The target is a bacterial MarR family transcriptional regulator associated with exopolysaccharide (EPS). Its binding site spans helices, strands and a short stretch of loop, and the binder is a nanobody of 125 residues.

Target sequence: MDQDTNLKLLRYLEAHPQVSQRELAEHLGVSLGKANYCLKALIDKGMVKARNFKNSDNKRSYLYLLTPKGIERKASITVSFLQRKMEEYEHLKHEIAQLQQEVAENGANDEQAGGPKA

Starting nanobody: QVQLVESGGGVVQTGDSLMLSCTVSGHISKIYVSGWFRQTPRKQREFVAAIGSIDDDTIYGNSVKGRFTVSRDNAKNMVYLRMNSLKPEDTAVYFCAVAKTPIEDDEDPDLYDYWGQGTQVTVSS

A model of the two together, with the target as the first chain:
Amino acid sequence: MDQDTNLKLLRYLEAHPQVSQRELAEHLGVSLGKANYCLKALIDKGMVKARNFKNSDNKRSYLYLLTPKGIERKASITVSFLQRKMEEYEHLKHEIAQLQQEVAENGANDEQAGGPKA
Amino acid sequence: QVQLVESGGGVVQTGDSLMLSCTVSGHISKIYVSGWFRQTPRKQREFVAAIGSIDDDTIYGNSVKGRFTVSRDNAKNMVYLRMNSLKPEDTAVYFCAVAKTPIEDDEDPDLYDYWGQGTQVTVSS
């Protein structure tokens, strides 16, 4: 399970500890089976604790709580994610600067082609 | 691998009681839900009952509520179904199943990871 999916899952559970697994799957854009697998992985790693909250109408409801390990992991992944986005921003920034130079050079050429009287 | 073996099936009369057992063996790291399903030749598997491992909370199908009791013994890795006040419509092959994830829809058989071979229960008029 990649770190981006882990981060999305930990953030969503922290904000919505009573979320159904079908809602969770919709939020993550994955199948119900994938959502179950990801959630089990976090529980097995001790990052999330599930408690049986209330059963009704042949349905189980779980309460999901981030453990201290889960909170620390979320923070660590958030730092790594930010660092990756900052690198992407710097790369994009350099590409934009290069394109701006190319436009300025093309504009200078157009001015020369259109006549030197300015 | 996890293996499930049901036992305790048989032929009984209307109004009788019967207890089914399910032995869970193999490498069992964590089981979240243990359930019982039943199947007749004419229908898809019908949910009967389930018990959660966290708080031993139980869920029953509407047709068996008040008559059947699901339980488990963690020390023996056993799941039980006590069936009281049996009726001819309870005649079916009964299957135990387990989920290794914290499933929320106990009556959905597709969410269970391991299944037993089944045991026949026949209730005579």
């Amino acid at each position: 399970m990649d770190q981006d999916t882990n981060l999305k899952l930990l953030r969503y559970l922290e904000a919505h500890p009573q979320v159904s697994q079908r809602e969770l799957a919709e939020h993550l854009g994955v199948s119900l089976g994938k959502a179950n697998y990801c959630l089990k992985a976090l529980i097995d790693k001790g990052m999330v604790k599930a408690r049986n909250f209330k059963n009704s109408d042949n349905k189980r409801s779980y309460l999901y709580l981030l453990t201290p390990k889960g909170i620390e992991r979320k923070a660590s992944i958030t730092v790594s994610f930010l660092q990756r986005k900052m690198e992407e921003y710097e790369h994009l920034k350099h590409e934009i600067a290069q394109l701006q130079q190319e436009v300025a050079e093309n504009g200078a050429n157009d001015e020369q082609a259109g006549g030197p009287k300015a | 691998q996890v293996q499930l073996v049901e036992s305790g099936g048989g032929v009984v009369q209307t109004g009788d009681s019967l207890m089914l057992s399910c032995t869970v063996s193999g490498h069992i790291s964590k089981i979240y839900v243990s359930g019982w399903f039943r199947q007749t030749p004419r229908k898809q598997r019908e949910f009967v009952a389930a018990i959660g491992s966290i708080d031993d909370d139980t869920i029953y199908g509407n047709s068996v509520k008040g008559r059947f009791t699901v339980s488990r013994d963690n020390a023996k890795n056993m799941v039980y179904l006590r069936m009281n006040s049996l009726k001819p419509e309870d005649t079916a092959v009964y299957f135990c199943a387990v989920a290794k994830t914290p499933i929320e829809d106990d009556e959905d058989p597709d969410l269970y990871d391991y299944w037993g071979q089944g045991t026949q229960v026949t209730v005579s008029s």

Residues are numbered sequentially along each chain, not by an antibody scheme, and every substitution is in the binder. All structures and effects on binding here are computed, and none has been tested at the bench.

Would I59R and L111D together change how the starting design binds? Yes, it is predicted to bind more weakly. Ile59 in CDR2 lies against target Asn55, Asn58, Lys59 and Arg60, while Leu111 in CDR3 has no steady partner. An arginine might be repelled by that basic stretch, but the variant cannot be placed reliably, so neither substitution can be singled out.

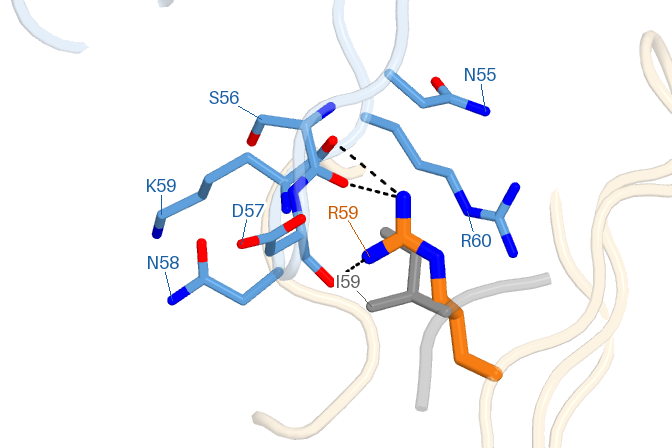
I59R near target Asn55 through Arg60, with the old side chain gray, the new one orange and target residues blue. Only one of the repeated predictions is pictured each time, with dashes for its possible hydrogen bonds; the discussion ignores those that don't recur across predictions.

Should we expect L111R alone to boost binding? Yes, a boost is predicted. Arg111 reaches target Leu32, probably because it is longer than leucine, and the backbone of binder Pro102 gains a hydrogen bond to target Asn36. These gains appear to outweigh losses that include the salt bridge from binder Asp105 to target Lys59. This becomes the best design so far.

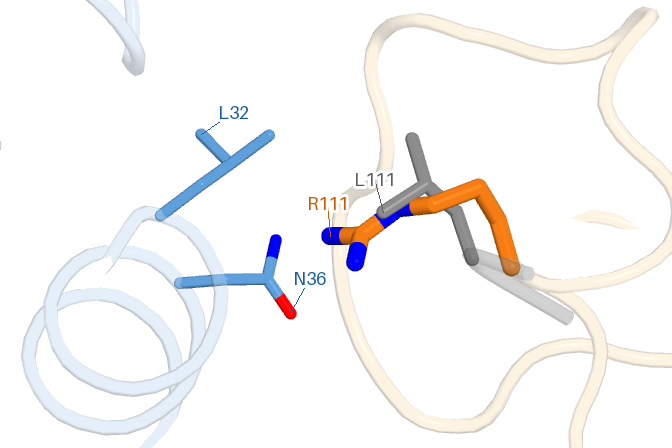
L111R with target Leu32 and Asn36.

If the binder also carried K30N, would binding get stronger? No, it is expected to weaken. Lys30 in CDR1 rests against target Asp44, a favorable pairing of charges, whereas the shorter, neutral asparagine finds no lasting contact in this setting. Binder Tyr32 also loses its hydrogen bond to Asp44, so Lys30 stays.

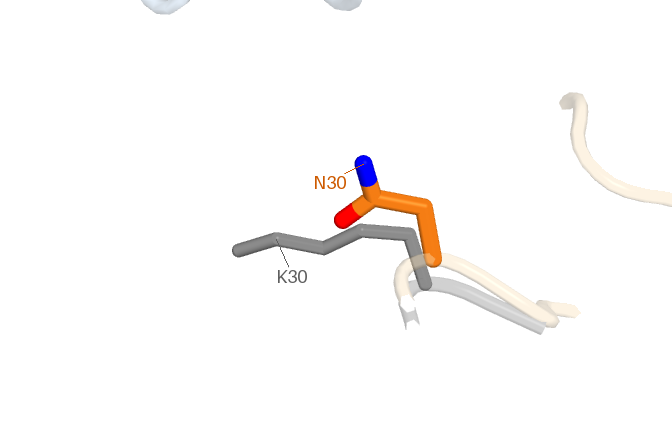
K30N, with the old binder overlaid on the new pose and no target residue near enough to draw.

Would I59T with D106E strengthen the grip? No, the predicted grip is much weaker, with no dependable pose. Binder Ile59 and Asp106 both touch target Arg60, the latter through a salt bridge. Shrinking one and lengthening the other may spoil the fit around that arginine.

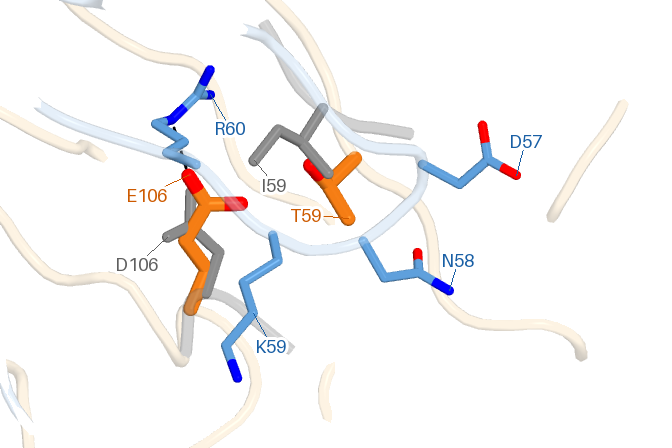
I59T and D106E with target Asp57, Asn58, Lys59 and Arg60.

Would G52R and I59M leave the binder binding any differently? Yes, more strongly in the model. Binder Gly52 only grazes the target, but Arg52 hydrogen-bonds to target Asn52, Tyr62 and the Ser61 backbone, and lies against Tyr62 and Arg60. Met59 keeps contact only with Arg60. The new bonds plausibly outweigh having two positive charges close together, though the substitutions are not tested separately. Both carry forward.

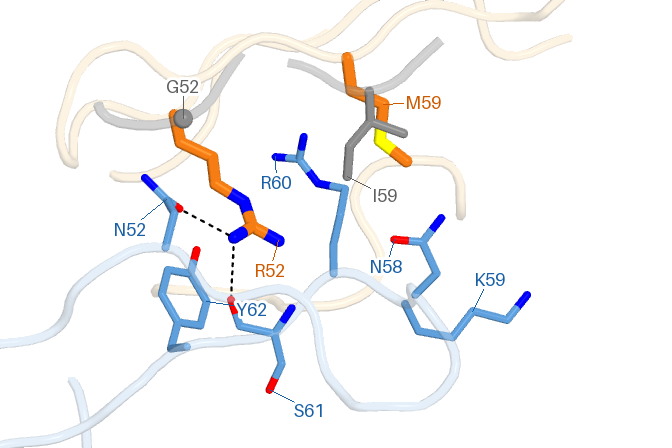
G52R and I59M with target Asn52, Arg60, Ser61 and Tyr62.

Is a boost likely from I54V, T101N and R111K? No, expect a steep decline. The smaller Val54 loses the isoleucine's contacts with target Ala50 and Tyr62, and Asn101 hydrogen-bonds to target Asn36 but gives up Lys40. Binder Arg111 by now both touches target Leu32 and bonds to Asn36, while lysine does neither and sits near the like charge of target Arg22. Any of these losses could contribute.

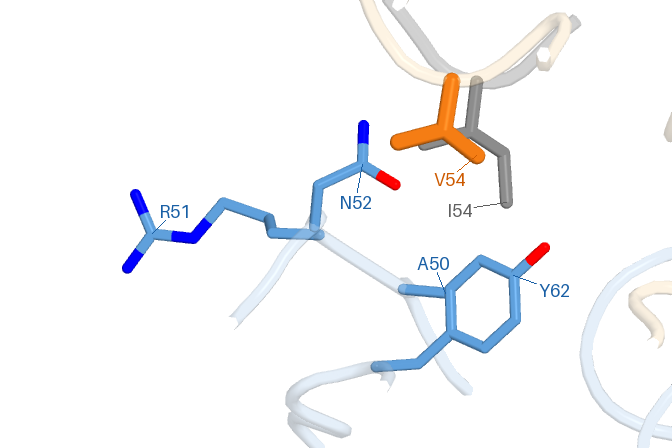
I54V with target Ala50, Arg51, Asn52 and Tyr62.

If the binder carried R111E, would it hold on more tightly? No, its modeled hold is far weaker and its placement uncertain. A negative charge might seem attractive near target Arg22, but glutamate lacks arginine's reach and hydrogen-bond donors. The contacts with target Leu32 and Asn36 probably matter more than charge alone.

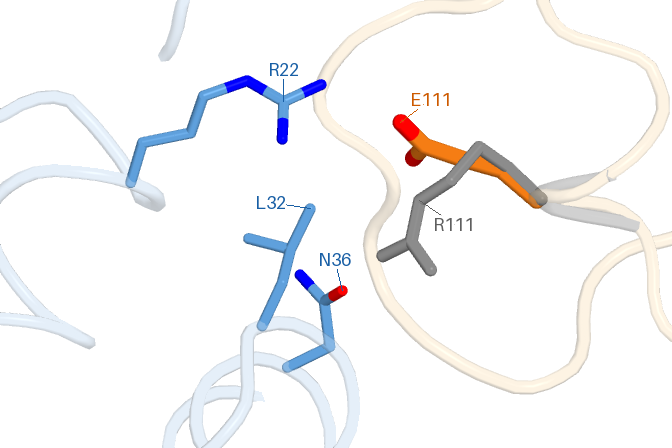
R111E overlaid on the earlier pose, with target Arg22, Leu32 and Asn36.

Would S29Y, V33L and I54T tighten the grip? No, they are predicted to loosen it greatly, and no reliable complex emerges. Binder Ser29 and Val33 only brush target Lys40 and Tyr62, respectively, and both become bulkier. Threonine offers less nonpolar surface than Ile54 presents to target Ala50, Arg51 and Tyr62. Crowding or lost packing could be responsible.

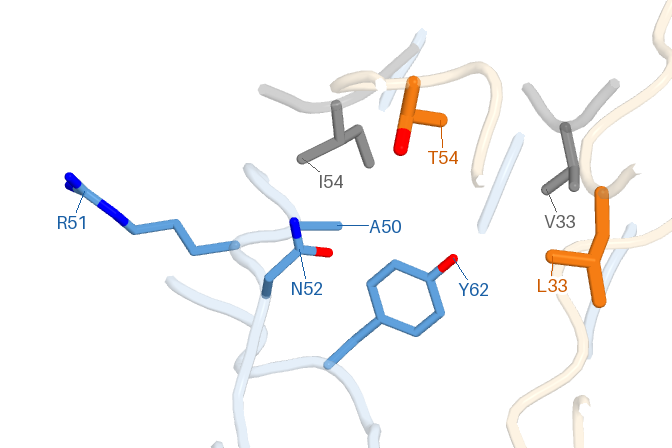
I54T and V33L with target Ala50, Arg51, Asn52 and Tyr62.

Would R52G, D57S and P102L make a difference against the best design so far? Yes, computed binding is much weaker. Glycine removes the hydrogen bonds of binder Arg52, and Ser57 trades a salt bridge to target Arg60 for a hydrogen bond. Leu102 reaches target Ile43 and Ala50 but loses Lys40 and proline's rigidity. The new packing apparently cannot repay the combined losses.

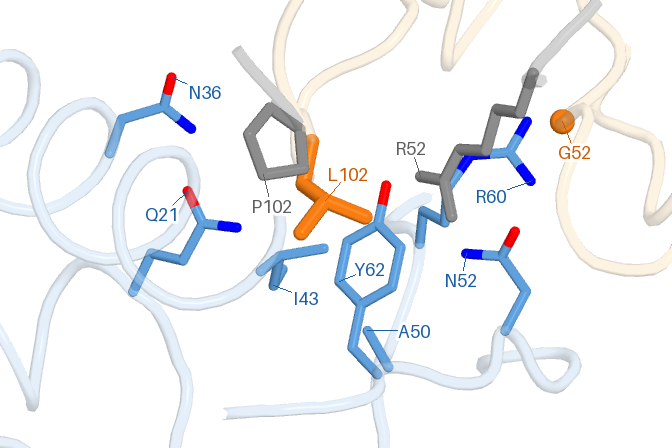
P102L and R52G with target Gln21, Asn36, Ile43, Ala50, Asn52, Arg60 and Tyr62.

Should we expect K30N with D113E to improve binding? No, a large drop is predicted. Asn30 loses what is now only a faint contact with target Asp44, and Glu113 just skims target Lys40, where Asp113 had no steady partner. The greater cost may be indirect, since binder Tyr32 lets go of both those residues and binder Arg52 loses its hydrogen bond to target Asn52.

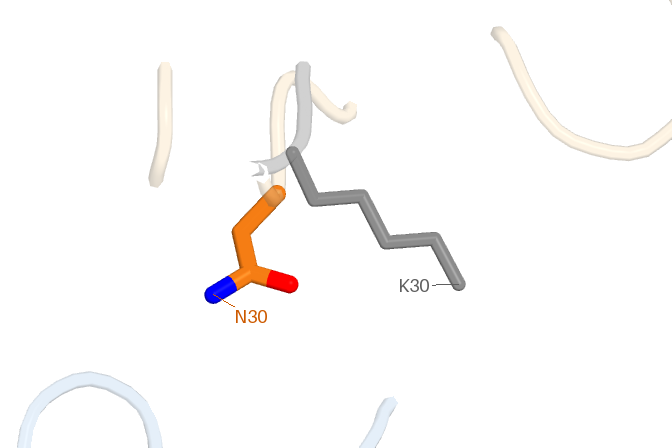
K30N, with the earlier binder superimposed on the new pose and no target residue within drawing range.

If the binder carried D55P and E104V, would binding get stronger? No, it is expected to weaken sharply, and the pose is unresolved. Binder Asp55 hardly meets the target, though proline could distort its loop. Binder Glu104 nestles among target Ser20, Gln21, Ser61 and Tyr62, hydrogen-bonding to Ser61 and the Gln21 backbone. Valine's side chain can make neither bond, a likely source of harm.

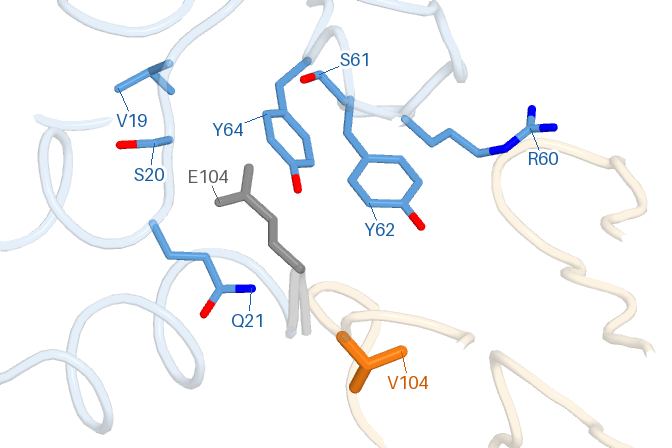
E104V with target Val19 through Gln21, Arg60 through Tyr62, and Tyr64.

Would K30N, T101P and D113E together strengthen the grip? Yes, the model has them strengthening it. Pro101 keeps threonine's contacts with target Asn36 and Lys40 and adds Tyr37. Glu113 now hydrogen-bonds to and leans on that tyrosine, and Asn30 hydrogen-bonds to target Asp44. Since K30N and D113E fared badly as a pair, T101P makes the difference in this combination, perhaps by holding CDR3 in a shape that lets the others engage. All three join the best design so far.

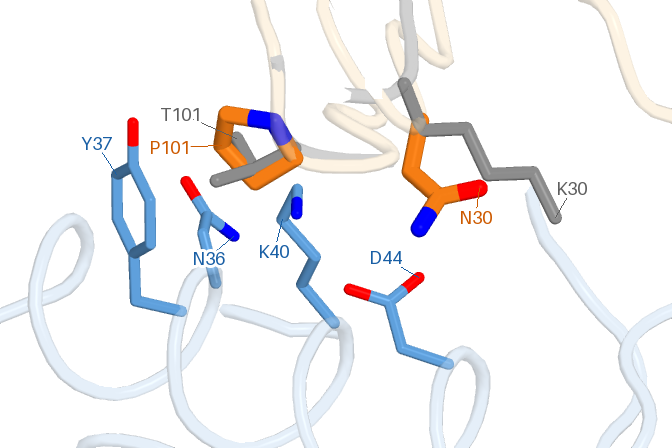
T101P and K30N with target Asn36, Tyr37, Lys40 and Asp44.

Would D57N, E104R and D106N alter binding? Yes, it is predicted to be far weaker, with no trustworthy pose. Binder Asp57 and Asp106 both form salt bridges with target Arg60, which neutral asparagines cannot replace. Arg104 also brings bulk and positive charge to a spot where glutamate accepts hydrogen bonds. Together they probably remove much of the attraction to this basic surface.

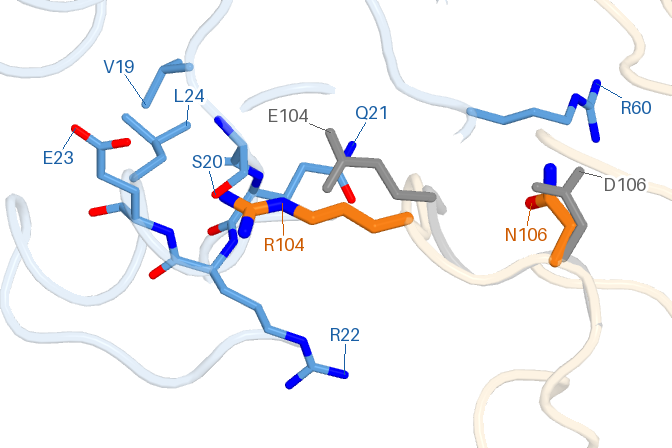
E104R and D106N overlaid on the earlier pose, with target Val19 through Leu24 and Arg60.

Should we expect a boost from I103G? No, expect a marked decline and an uncertain pose. Binder Ile103 bonds to target Tyr62 through its backbone, which glycine retains, so the contacts do not explain the result. The branched side chain may help keep CDR3 in shape.

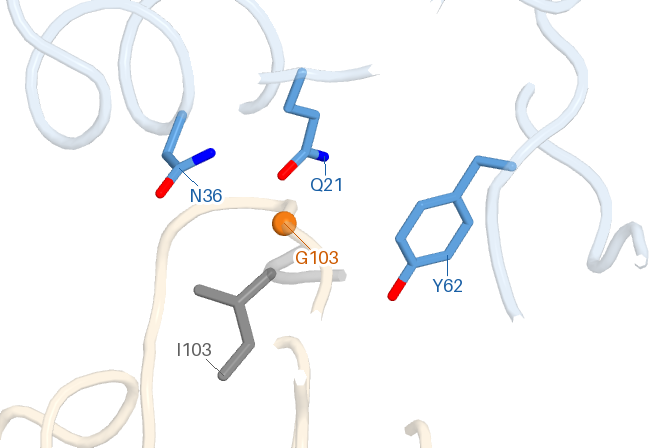
I103G overlaid on the earlier pose, with target Gln21, Asn36 and Tyr62.

If the binder carried only D106E, would it bind more strongly? No, modeled binding falls heavily, and the binder has no clear placement. Glutamate keeps the charge that Asp106 offers target Arg60 but adds a carbon, which suggests that the salt bridge or its loop needs the shorter side chain. This may also account for the earlier result with I59T and D106E.

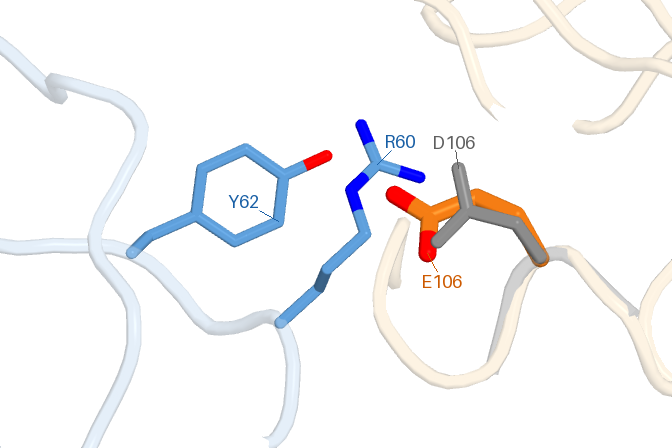
D106E overlaid on the earlier pose, with target Arg60 and Tyr62.

Would I103T and E113D firm up the grip? No, they are predicted to weaken it greatly, leaving the pose in doubt. Thr103 keeps the backbone that bonds to target Tyr62 but is smaller and more polar than isoleucine. Asp113 may be too short to reach target Tyr37 as glutamate does. Their separate effects are unknown.

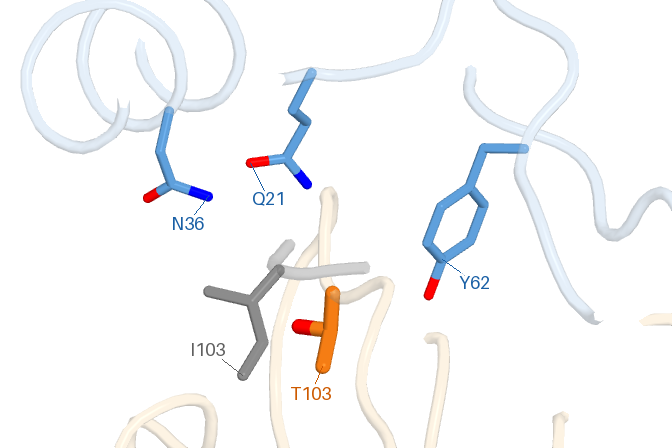
I103T with target Gln21, Asn36 and Tyr62.

Would N30L, K100L and E104K change how the binder binds? Yes, it is computed to bind much more weakly, without a convincing pose. Leu30 cannot replace asparagine's hydrogen bond to target Asp44, and Leu100 alters a contact with target Lys40. Lys104 reverses the charge beside target Gln21 and Ser61. Every replacement of binder Glu104 accompanies a large loss, though always alongside other changes.

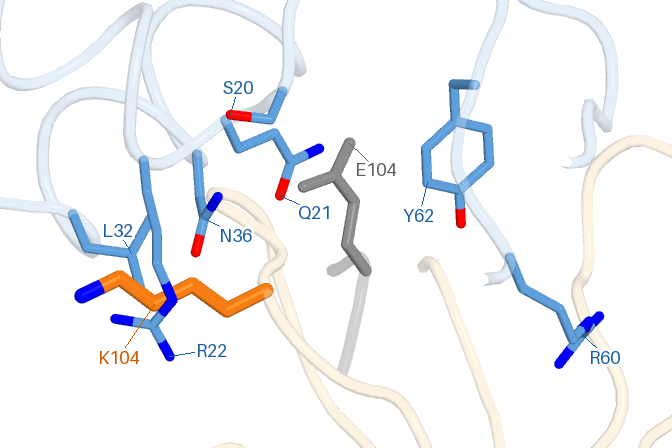
E104K overlaid on the earlier pose, with target Ser20, Gln21, Arg22, Leu32, Asn36, Arg60 and Tyr62.

Is binding likely to gain from D55E and P102Q? No, a severe decline is predicted, and the pose is unreliable. Binder Asp55 scarcely touches target Asn52, whereas Pro102 rests against target Lys40 and Tyr62 and bonds to Gln21 through its backbone. Losing that rigid ring is the more plausible cause, but it is not isolated.

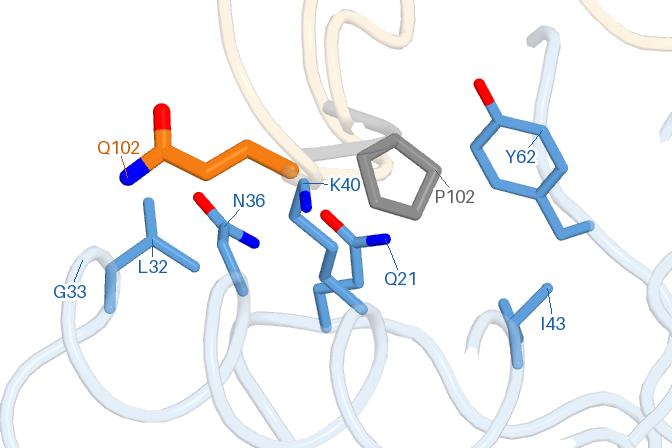
P102Q overlaid on the earlier pose, with target Gln21, Leu32, Gly33, Asn36, Lys40, Ile43 and Tyr62.

The best design overall carries K30N, G52R, I59M, T101P, L111R and D113E. It is predicted to bind far better than the starting nanobody, with a confidently modeled interface.

Final nanobody: QVQLVESGGGVVQTGDSLMLSCTVSGHISNIYVSGWFRQTPRKQREFVAAIRSIDDDTMYGNSVKGRFTVSRDNAKNMVYLRMNSLKPEDTAVYFCAVAKPPIEDDEDPDRYEYWGQGTQVTVSS

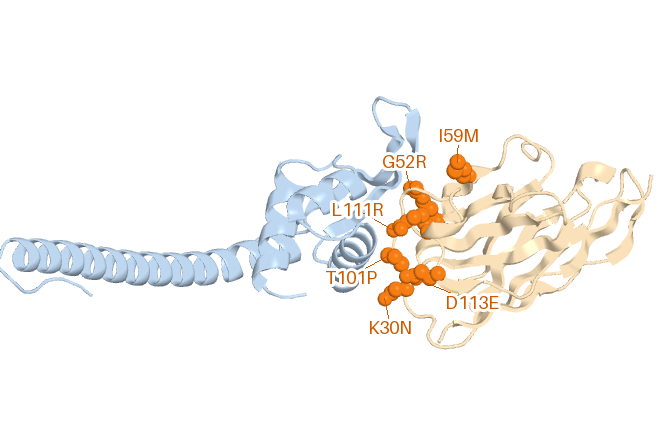
The final complex, with the target pale blue, the binder pale orange and side chains that differ from the start as orange spheres.

The predictions favor a firmly shaped CDR3, with Pro101 and Pro102 against target Asn36, Tyr37, Lys40 and Tyr62, and isoleucine at 103. They favor acidic side chains for the target's arginines and hydrogen-bond donors: Glu104 at Gln21 and Ser61, Asp105 at Arg22, and Asp57 and Asp106 at Arg60. Long side chains suit three other binder positions, with Arg52 reaching target Asn52 and Tyr62, Arg111 reaching Leu32 and Asn36, and Glu113 reaching Tyr37. Binder Ile54 and Met59 supply nonpolar packing, while Tyr32 and Asn30 hydrogen-bond to target Asp44.

The clearest changes to avoid are glycine at binder position 103, glutamate at 106 and glutamate at 111. Combined substitutions also argue against replacing Pro102 or Glu104, or shrinking Ile54. Asn30 and Glu113 are favored only in the company of Pro101, so a substitution is best judged together with the residues around it.